The target is the ferrous iron transporter FeoA-like domain-containing protein from Marispirochaeta.

Target sequence: MRHSDGNTMMTLRTPADLRTGRSCRVSALGKGRSFRARMVSLGIRPGAILTVVGGHGAGPRLLQVGPQRVMIGAEMVRHIFVTEEPYNE

Starting binder, a 77-residue minibinder: SRQARALAALMRAVRAQIEELPKTNPRYAADLRALRRLERKLARGELSPASQRTIFGFLEDYAKNPAAYRIVEPPDD

The predicted pose of the binder on its target:
């Protein structure tokens, strides 16, 4: 049973932790200013909704970000912190 | 392997395509840098077969409509 955290930063999740088809909301971006600017330019900013559309394991992830589909390498994906959005089965 | 050779060929074709796109939009230069990093990983044997398949499918789609897709790959900054 997954715990409900009072602070999403306590259980840091990334899009790599989600199954294909799941949506998530960006809660924070790690690393420094250059990385954050790059993510924002892609529409990946706190509050944005991302959908995991491909990728698995230690490899890159394909994310739907608004009208664009973005392939992001694994080394960068681990610095995008998210909370999983609810879904109906 | 045949899969890796096919991916390398696709990467070369997509790189050539990006180099023909308008340079006034710096997003394509960023995509090109990311693609070159992926090419180096492939050459070093650092991409698993599953990663190769994921990248191949993505690049096929990218080639059809680059404006709808972005490639993001390290290095840092």
């Amino acid at each position: 049973m997954r715990h409900s955290d009072g602070n999403t930063m306590m259980t840091l999740r990334t899009p790599a932790d989600l199954r294909t088809g799941r949506s998530c909301r960006v809660s924070a971006l790690g690393k420094g200013r250059s990385f954050r600017a790059r993510m924002v330019s892609l529409g990946i900013r706190p509050g944005a909704i991302l959908t995991v559309v491909g990728g698995h394991g230690a490899g890159p992830r394909l994310l739907q970000v608004g009208p664009q589909r973005v392939m992001i390498g694994a080394e960068m994906v681990r610095h995008i912190f998210v909370t999983e959005e609810p879904y109906n089965e | 392997s045949r899969q890796a050779r096919a991916l390398a060929a696709l990467m070369r074709a997509v790189r050539a395509q990006i180099e023909e796109l308008p340079k006034t939009n710096p997003r394509y230069a960023a995509d090109l840098r990311a693609l070159r990093r992926l090419e180096r990983k492939l050459a070093r044997g650092e991409l698993s077969p599953a990663s190769q398949r994921t990248i191949f499918g993505f690049l096929e789609d990218y080639a059809k409509n680059p404006a709808a897709y972005r490639i993001v790959e390290p290095p840092d900054d």

Every structure and effect described here comes from computational prediction, and none has been measured.

With Ala68Gly introduced, the predicted affinity of the binder for the target rises. Position 68 lies in the loop leading into the binder's strand, and either residue makes a backbone hydrogen bond to target Arg69. The new contact appears elsewhere, between binder Thr54 and target Leu62. Glycine allows more backbone angles than alanine, which may let the helix and strand settle better together. This mutant becomes the parent, the best design so far and the basis for further changes.

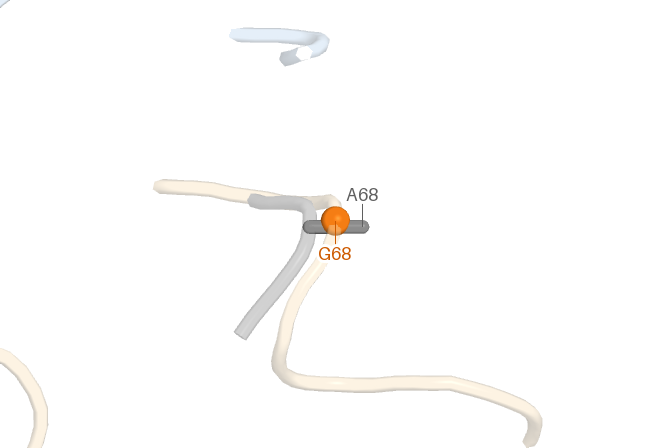
Ala68Gly, with no target residue near enough to draw; close-ups show the old side chain in gray, the new one in orange and target residues in blue. In every panel, a dashed line is a polar contact in that particular model; the discussion ignores those that don't recur across predictions.

Under Ser51Asp, the modelled affinity moves sharply downward. Ser51, in the binder's third helix, only grazes target Gly59 and Pro60, yet with aspartate the binder can no longer be placed reliably on the target. That loop offers a carboxylate no charged partner, so the cost may lie in crowding it or shedding its water. The parent stays.

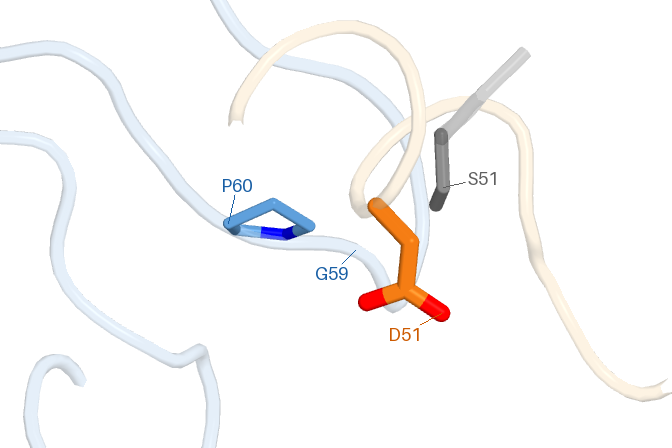
Ser51Asp overlaid on the parent's pose, beside target Gly59 and Pro60.

Checked in silico, Lys41Gln/Ser51Gly looks like a major downgrade. In the parent, Lys41 of the second helix forms a salt bridge with target Glu75. Glutamine lacks the charge for this, while glycine at 51 removes a small side chain and tends to loosen a helix. The mutant has no dependable bound arrangement, and either change could be responsible. Neither is kept.

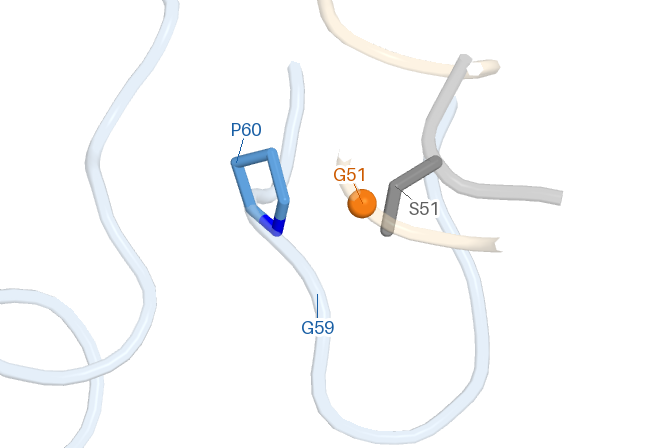
Ser51Gly beside target Gly59 and Pro60.

With Ser51Lys/Pro74Ile introduced, predicted affinity falls steeply, and the binding mode becomes uncertain. Lysine puts a long, charged chain where serine just reached the target loop. Pro74, beyond the binder's strand, rests against target Glu75 and Met76, and isoleucine is similarly nonpolar but lacks the ring that restrains the backbone. The two effects cannot be separated, and the parent is retained.

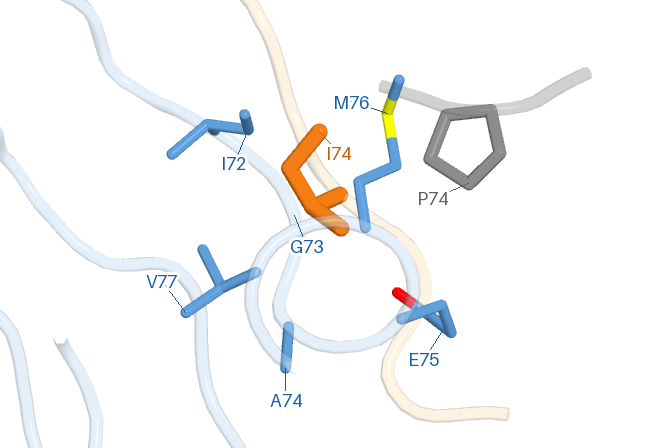
Pro74Ile overlaid on the parent's pose, with target Ile72 through Val77.

Under Val72Ser, computed affinity drops heavily. Binder Val72 lies in the strand, where its backbone hydrogen-bonds to target Met71 and Gly73 and its side chain nestles among target Leu42, Val70, Ile72 and Met76. Serine is smaller, polar and less inclined to form a strand. It probably leaves this hydrophobic pocket underfilled, and no convincing complex emerges. Valine stays.

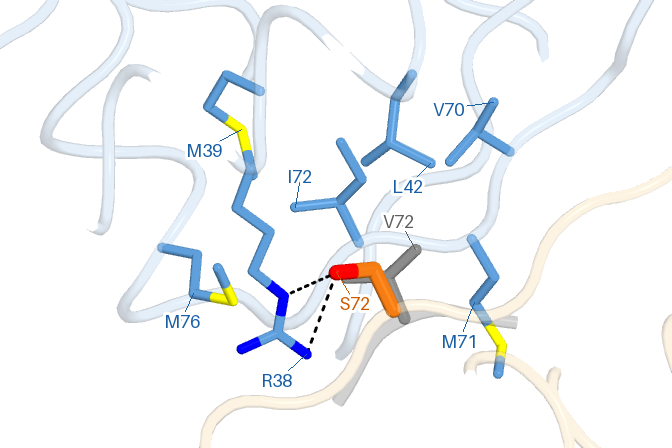
Val72Ser among target residues including Leu42, Val70, Ile72 and Met76.

Modelled next, Tyr69His looks like a major upgrade. This residue of the binder's strand lies against target Arg69 both before and after the change, so the contacts alone do not explain the gain. One possibility is that the smaller imidazole ring sits more comfortably beside the arginine than tyrosine does. His69 joins Gly68 in the new parent.

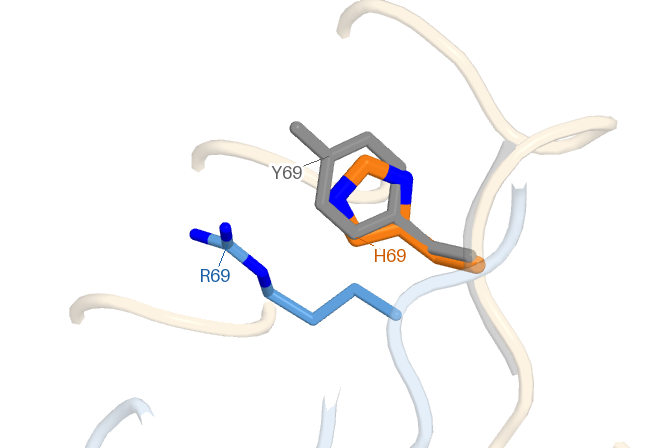
Tyr69His beside target Arg69.

With Ser51Asp introduced into this new parent, predicted affinity again plunges. The light touch of serine on target Gly59 and Pro60 gives way to a complex with no trustworthy geometry. Improving the strand has evidently not made aspartate acceptable in the third helix, and serine is retained.

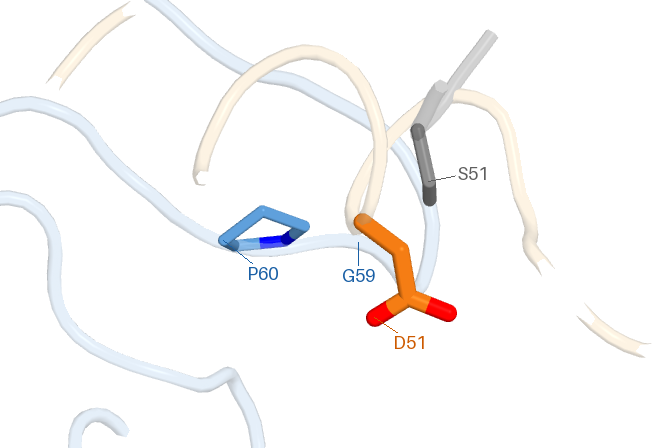
Ser51Asp superimposed on the parent's pose, near target Gly59 and Pro60.

Under Arg70Trp/Val72Ile, the expected affinity moves downward. Both positions keep their backbone hydrogen bonds to the target. Tryptophan covers target Leu42, Gln68 and Val70 as arginine did, and adds a hydrogen bond to Gln68. Isoleucine keeps target Leu42, Ile72 and Met76 but loses Val70.

Elsewhere, the backbone of binder Ala67 loses its hydrogen bond to target Gln68, and binder Arg37 is no longer close to target Arg38. The added bulk may shift the binder slightly, though neither change can be singled out. The parent stays.

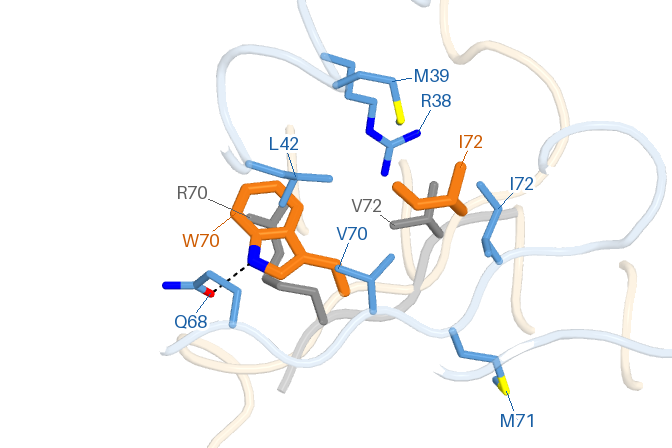
Arg70Trp/Val72Ile with target residues including Leu42, Gln68, Val70 and Ile72.

In the calculation, Val72Tyr looks like a severe downgrade. Tyrosine preserves the backbone hydrogen bonds and still meets target Leu42, Ile72 and Met76. It loses target Val70 and reaches out to Phe35, Arg38 and Met39, but touching more of the target does not make a better fit. Taken with serine, this suggests a pocket suited to a compact, nonpolar side chain, so valine remains.

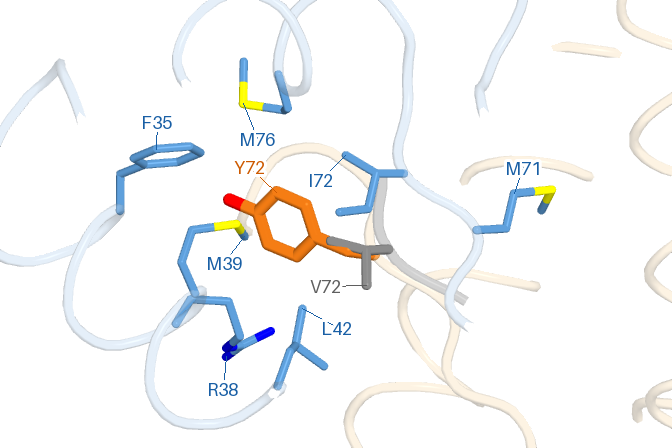
Val72Tyr among target residues including Phe35, Arg38, Met39 and Leu42.

With Arg37Lys introduced, predicted affinity holds about steady. Arg37, in the binder's second helix, sits near the like-charged target Arg38, whereas lysine keeps the positive charge but makes no consistent contact. Ending this encounter brings no clear benefit, which suggests that any repulsion was mild. The change is not carried forward.

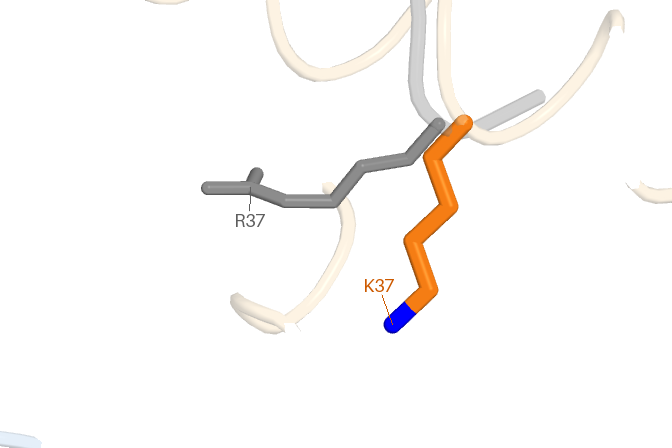
Arg37Lys, with no target residue close enough to be drawn.

Under Ile71Leu, modelled affinity declines. Ile71 in the binder's strand only brushes target Met71, and leucine presses against it more fully. The extra contact does not account for the loss. Isoleucine branches next to the backbone and favors strand geometry, so it may matter more for shaping the binder than for touching the target. It stays in the parent.

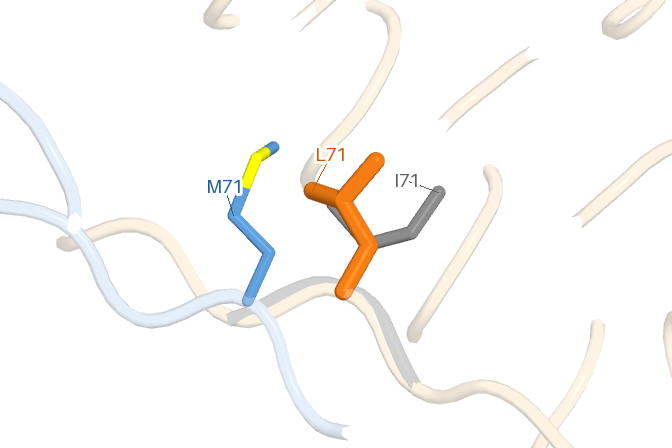
Ile71Leu beside target Met71.

Tested computationally, Phe58His/His69Tyr looks like a large step down. Histidine at 58, in the third helix, meets the same target residues as phenylalanine: Leu62, Arg69 and Met71. Tyrosine at 69 still lies against target Arg69. A polar ring may suit the largely nonpolar patch under position 58 poorly, but restoring Tyr69 also undoes a large gain and could explain the result by itself. Both changes are dropped.

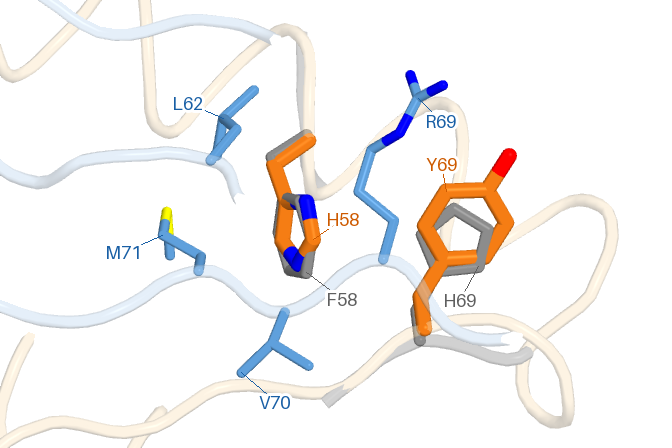
Phe58His/His69Tyr with target Leu62, Arg69, Val70 and Met71.

With Arg27Thr/Ser51Ile introduced, computed affinity falls a long way, and the binder finds no well-defined position. Both original residues are marginal contacts, Arg27 of the second helix with target Gln68, and Ser51 with target Gly59 and Pro60. Every mutant that replaces Ser51 has fared badly, which hints that a small polar residue suits the spot, but only aspartate has been examined alone. The parent is unchanged.

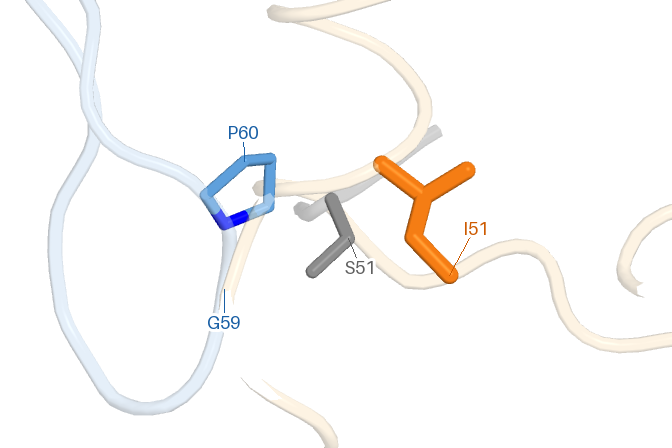
Ser51Ile overlaid on the parent's pose, beside target Gly59 and Pro60.

Under Arg70Leu, predicted affinity moves far downward. Leucine keeps the backbone hydrogen bonds to target Arg69 and Met71, and still lies against target Leu42, Gln68 and Val70. With the same partners on both sides, the cause is not evident. Arginine's long, flexible stem may cover this surface while leaving its charged tip in water, a shape that neither leucine nor tryptophan copies. Arg70 stays.

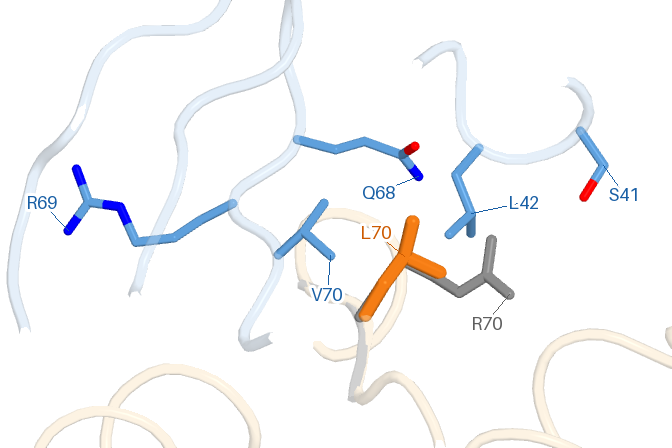
Arg70Leu with target residues including Leu42, Gln68 and Val70.

Evaluated in silico, Ala13Arg/Glu39Gln looks like an upgrade. Position 13 is in the binder's first helix and 39 in its second, and neither makes lasting contact with the target before or after. Both changes make the binder more positive, and they might act through its fold or its overall electrostatics. The contacts give no explanation, and the credit cannot be divided. Both enter the new parent.

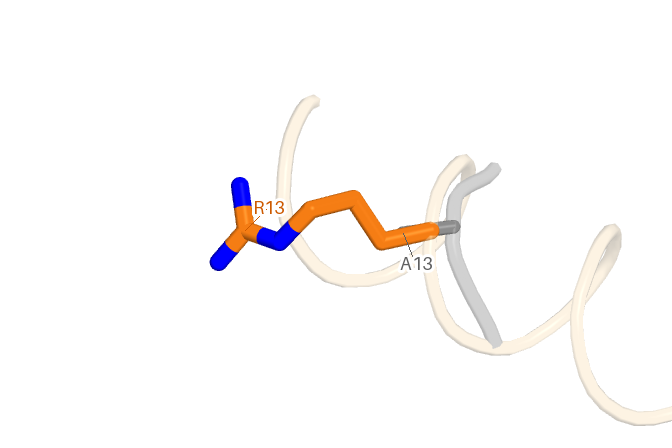
Ala13Arg, with no target residue within drawing range.

With His69Trp introduced, the expected affinity falls drastically. Histidine rests against target Arg69, but with tryptophan there is no reliable model of the complex. Histidine outperforms tyrosine here too, so the site seems to prefer a small ring, even though large aromatics often stack well on arginine. His69 is kept.

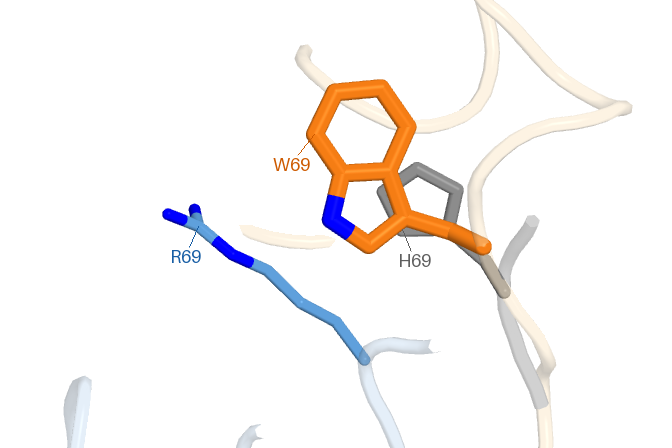
His69Trp beside target Arg69.

Under Leu38Tyr, modelled affinity hardly moves. Leu38, in the binder's second helix, just reaches target Met71. Tyrosine makes fuller contact there and extends to target Pro60, while binder Val72 loses touch with target Val70. The gain in one place may offset the loss in the other. The position tolerates a larger ring, but the parent keeps leucine.

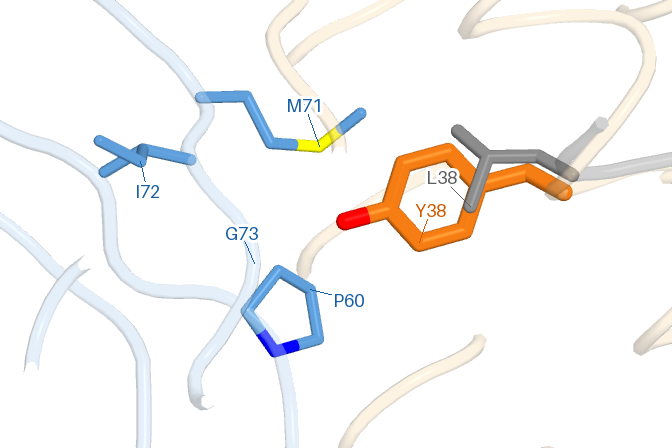
Leu38Tyr with target Pro60, Met71, Ile72 and Gly73.

Checked by prediction, Phe58Leu looks like a serious downgrade. Phenylalanine spans target Leu62, Arg69 and Met71 from the third helix, and with leucine the binder's placement becomes doubtful. Leucine is also hydrophobic, so that property alone appears insufficient. A broad, flat, nonpolar ring is probably what this patch needs, which would also fit the poor showing of the mutant carrying His58. Phenylalanine remains.

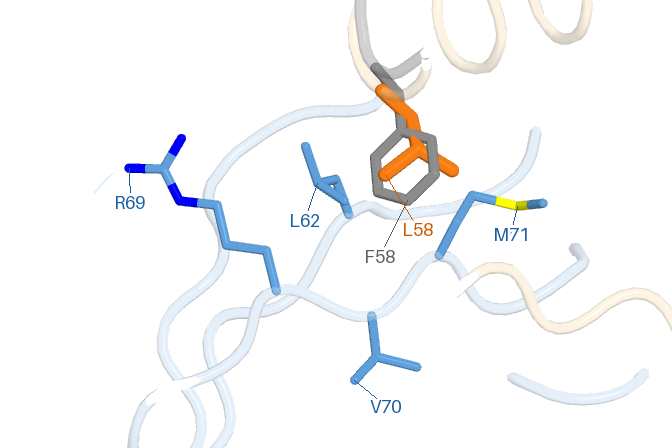
Phe58Leu with target Leu62, Arg69, Val70 and Met71.

With Phe58Leu/Arg70Glu introduced, predicted affinity again falls sharply, and no credible bound structure results. Besides removing the ring at 58, this mutant puts a shorter, negative side chain where arginine covered target Leu42, Gln68 and Val70. Since Phe58Leu alone is so damaging, little can be learned about glutamate, except that it does not rescue the complex. The parent stands.

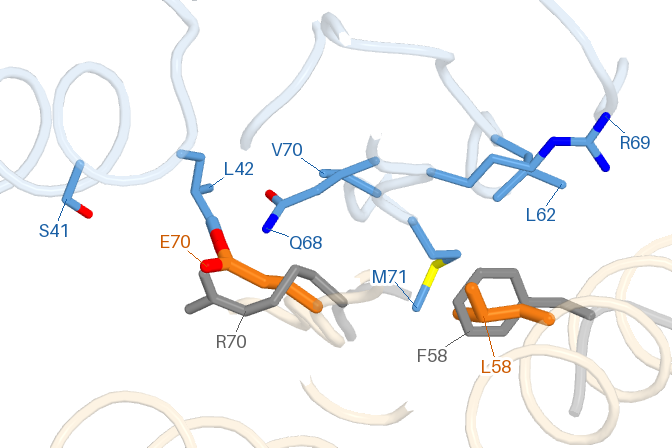
Phe58Leu/Arg70Glu with target residues including Leu42, Leu62, Gln68, Arg69 and Met71.

The best design overall carries Ala13Arg/Glu39Gln/Ala68Gly/Tyr69His. It is predicted to bind far better than the starting binder, with a confidently modelled interface.

Final sequence: SRQARALAALMRRVRAQIEELPKTNPRYAADLRALRRLQRKLARGELSPASQRTIFGFLEDYAKNPAGHRIVEPPDD

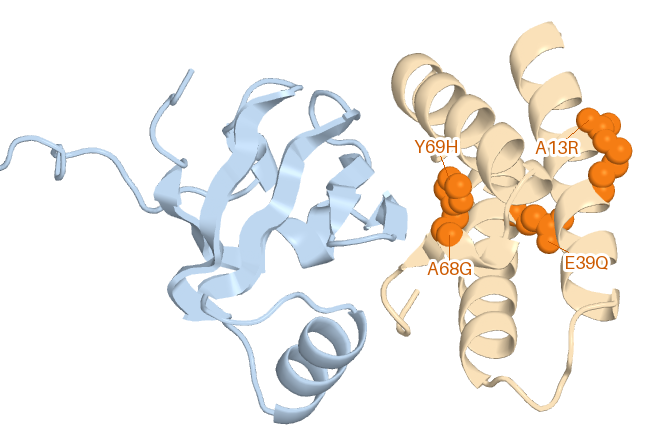
The final complex, with the target in pale blue, the binder in pale orange and the side chains that differ from the start as orange spheres.

Against this target, the predictions favor a binder that pairs a strand with the target's own, through backbone hydrogen bonds from binder positions 68, 70 and 72 to target Arg69, Met71 and Gly73. Along that stretch they prefer glycine at 68, a small histidine ring at 69 against target Arg69, arginine at 70 across target Leu42, Gln68 and Val70, and isoleucine over leucine at 71. Position 72 calls for a compact hydrophobic residue, with valine fitting best among target Leu42, Val70, Ile72 and Met76.

From the third helix, the predictions favor phenylalanine at 58 over target Leu62, Arg69 and Met71, flanked by contacts from binder Thr54 and Ile55. Binder Ser51 and Pro74 are safest left alone, although the evidence for proline comes only from a double mutant. Binder positions 37 and 38 allow some variation, and Arg13 with Gln39 helps as a pair from outside the interface.

The changes to avoid, on these predictions, are aspartate at 51, leucine at 58 or 70, larger rings at 69, and serine or tyrosine at 72. Extra contact is not a goal in itself, since the mutants that reach more of this target are computed to bind no better, and often worse.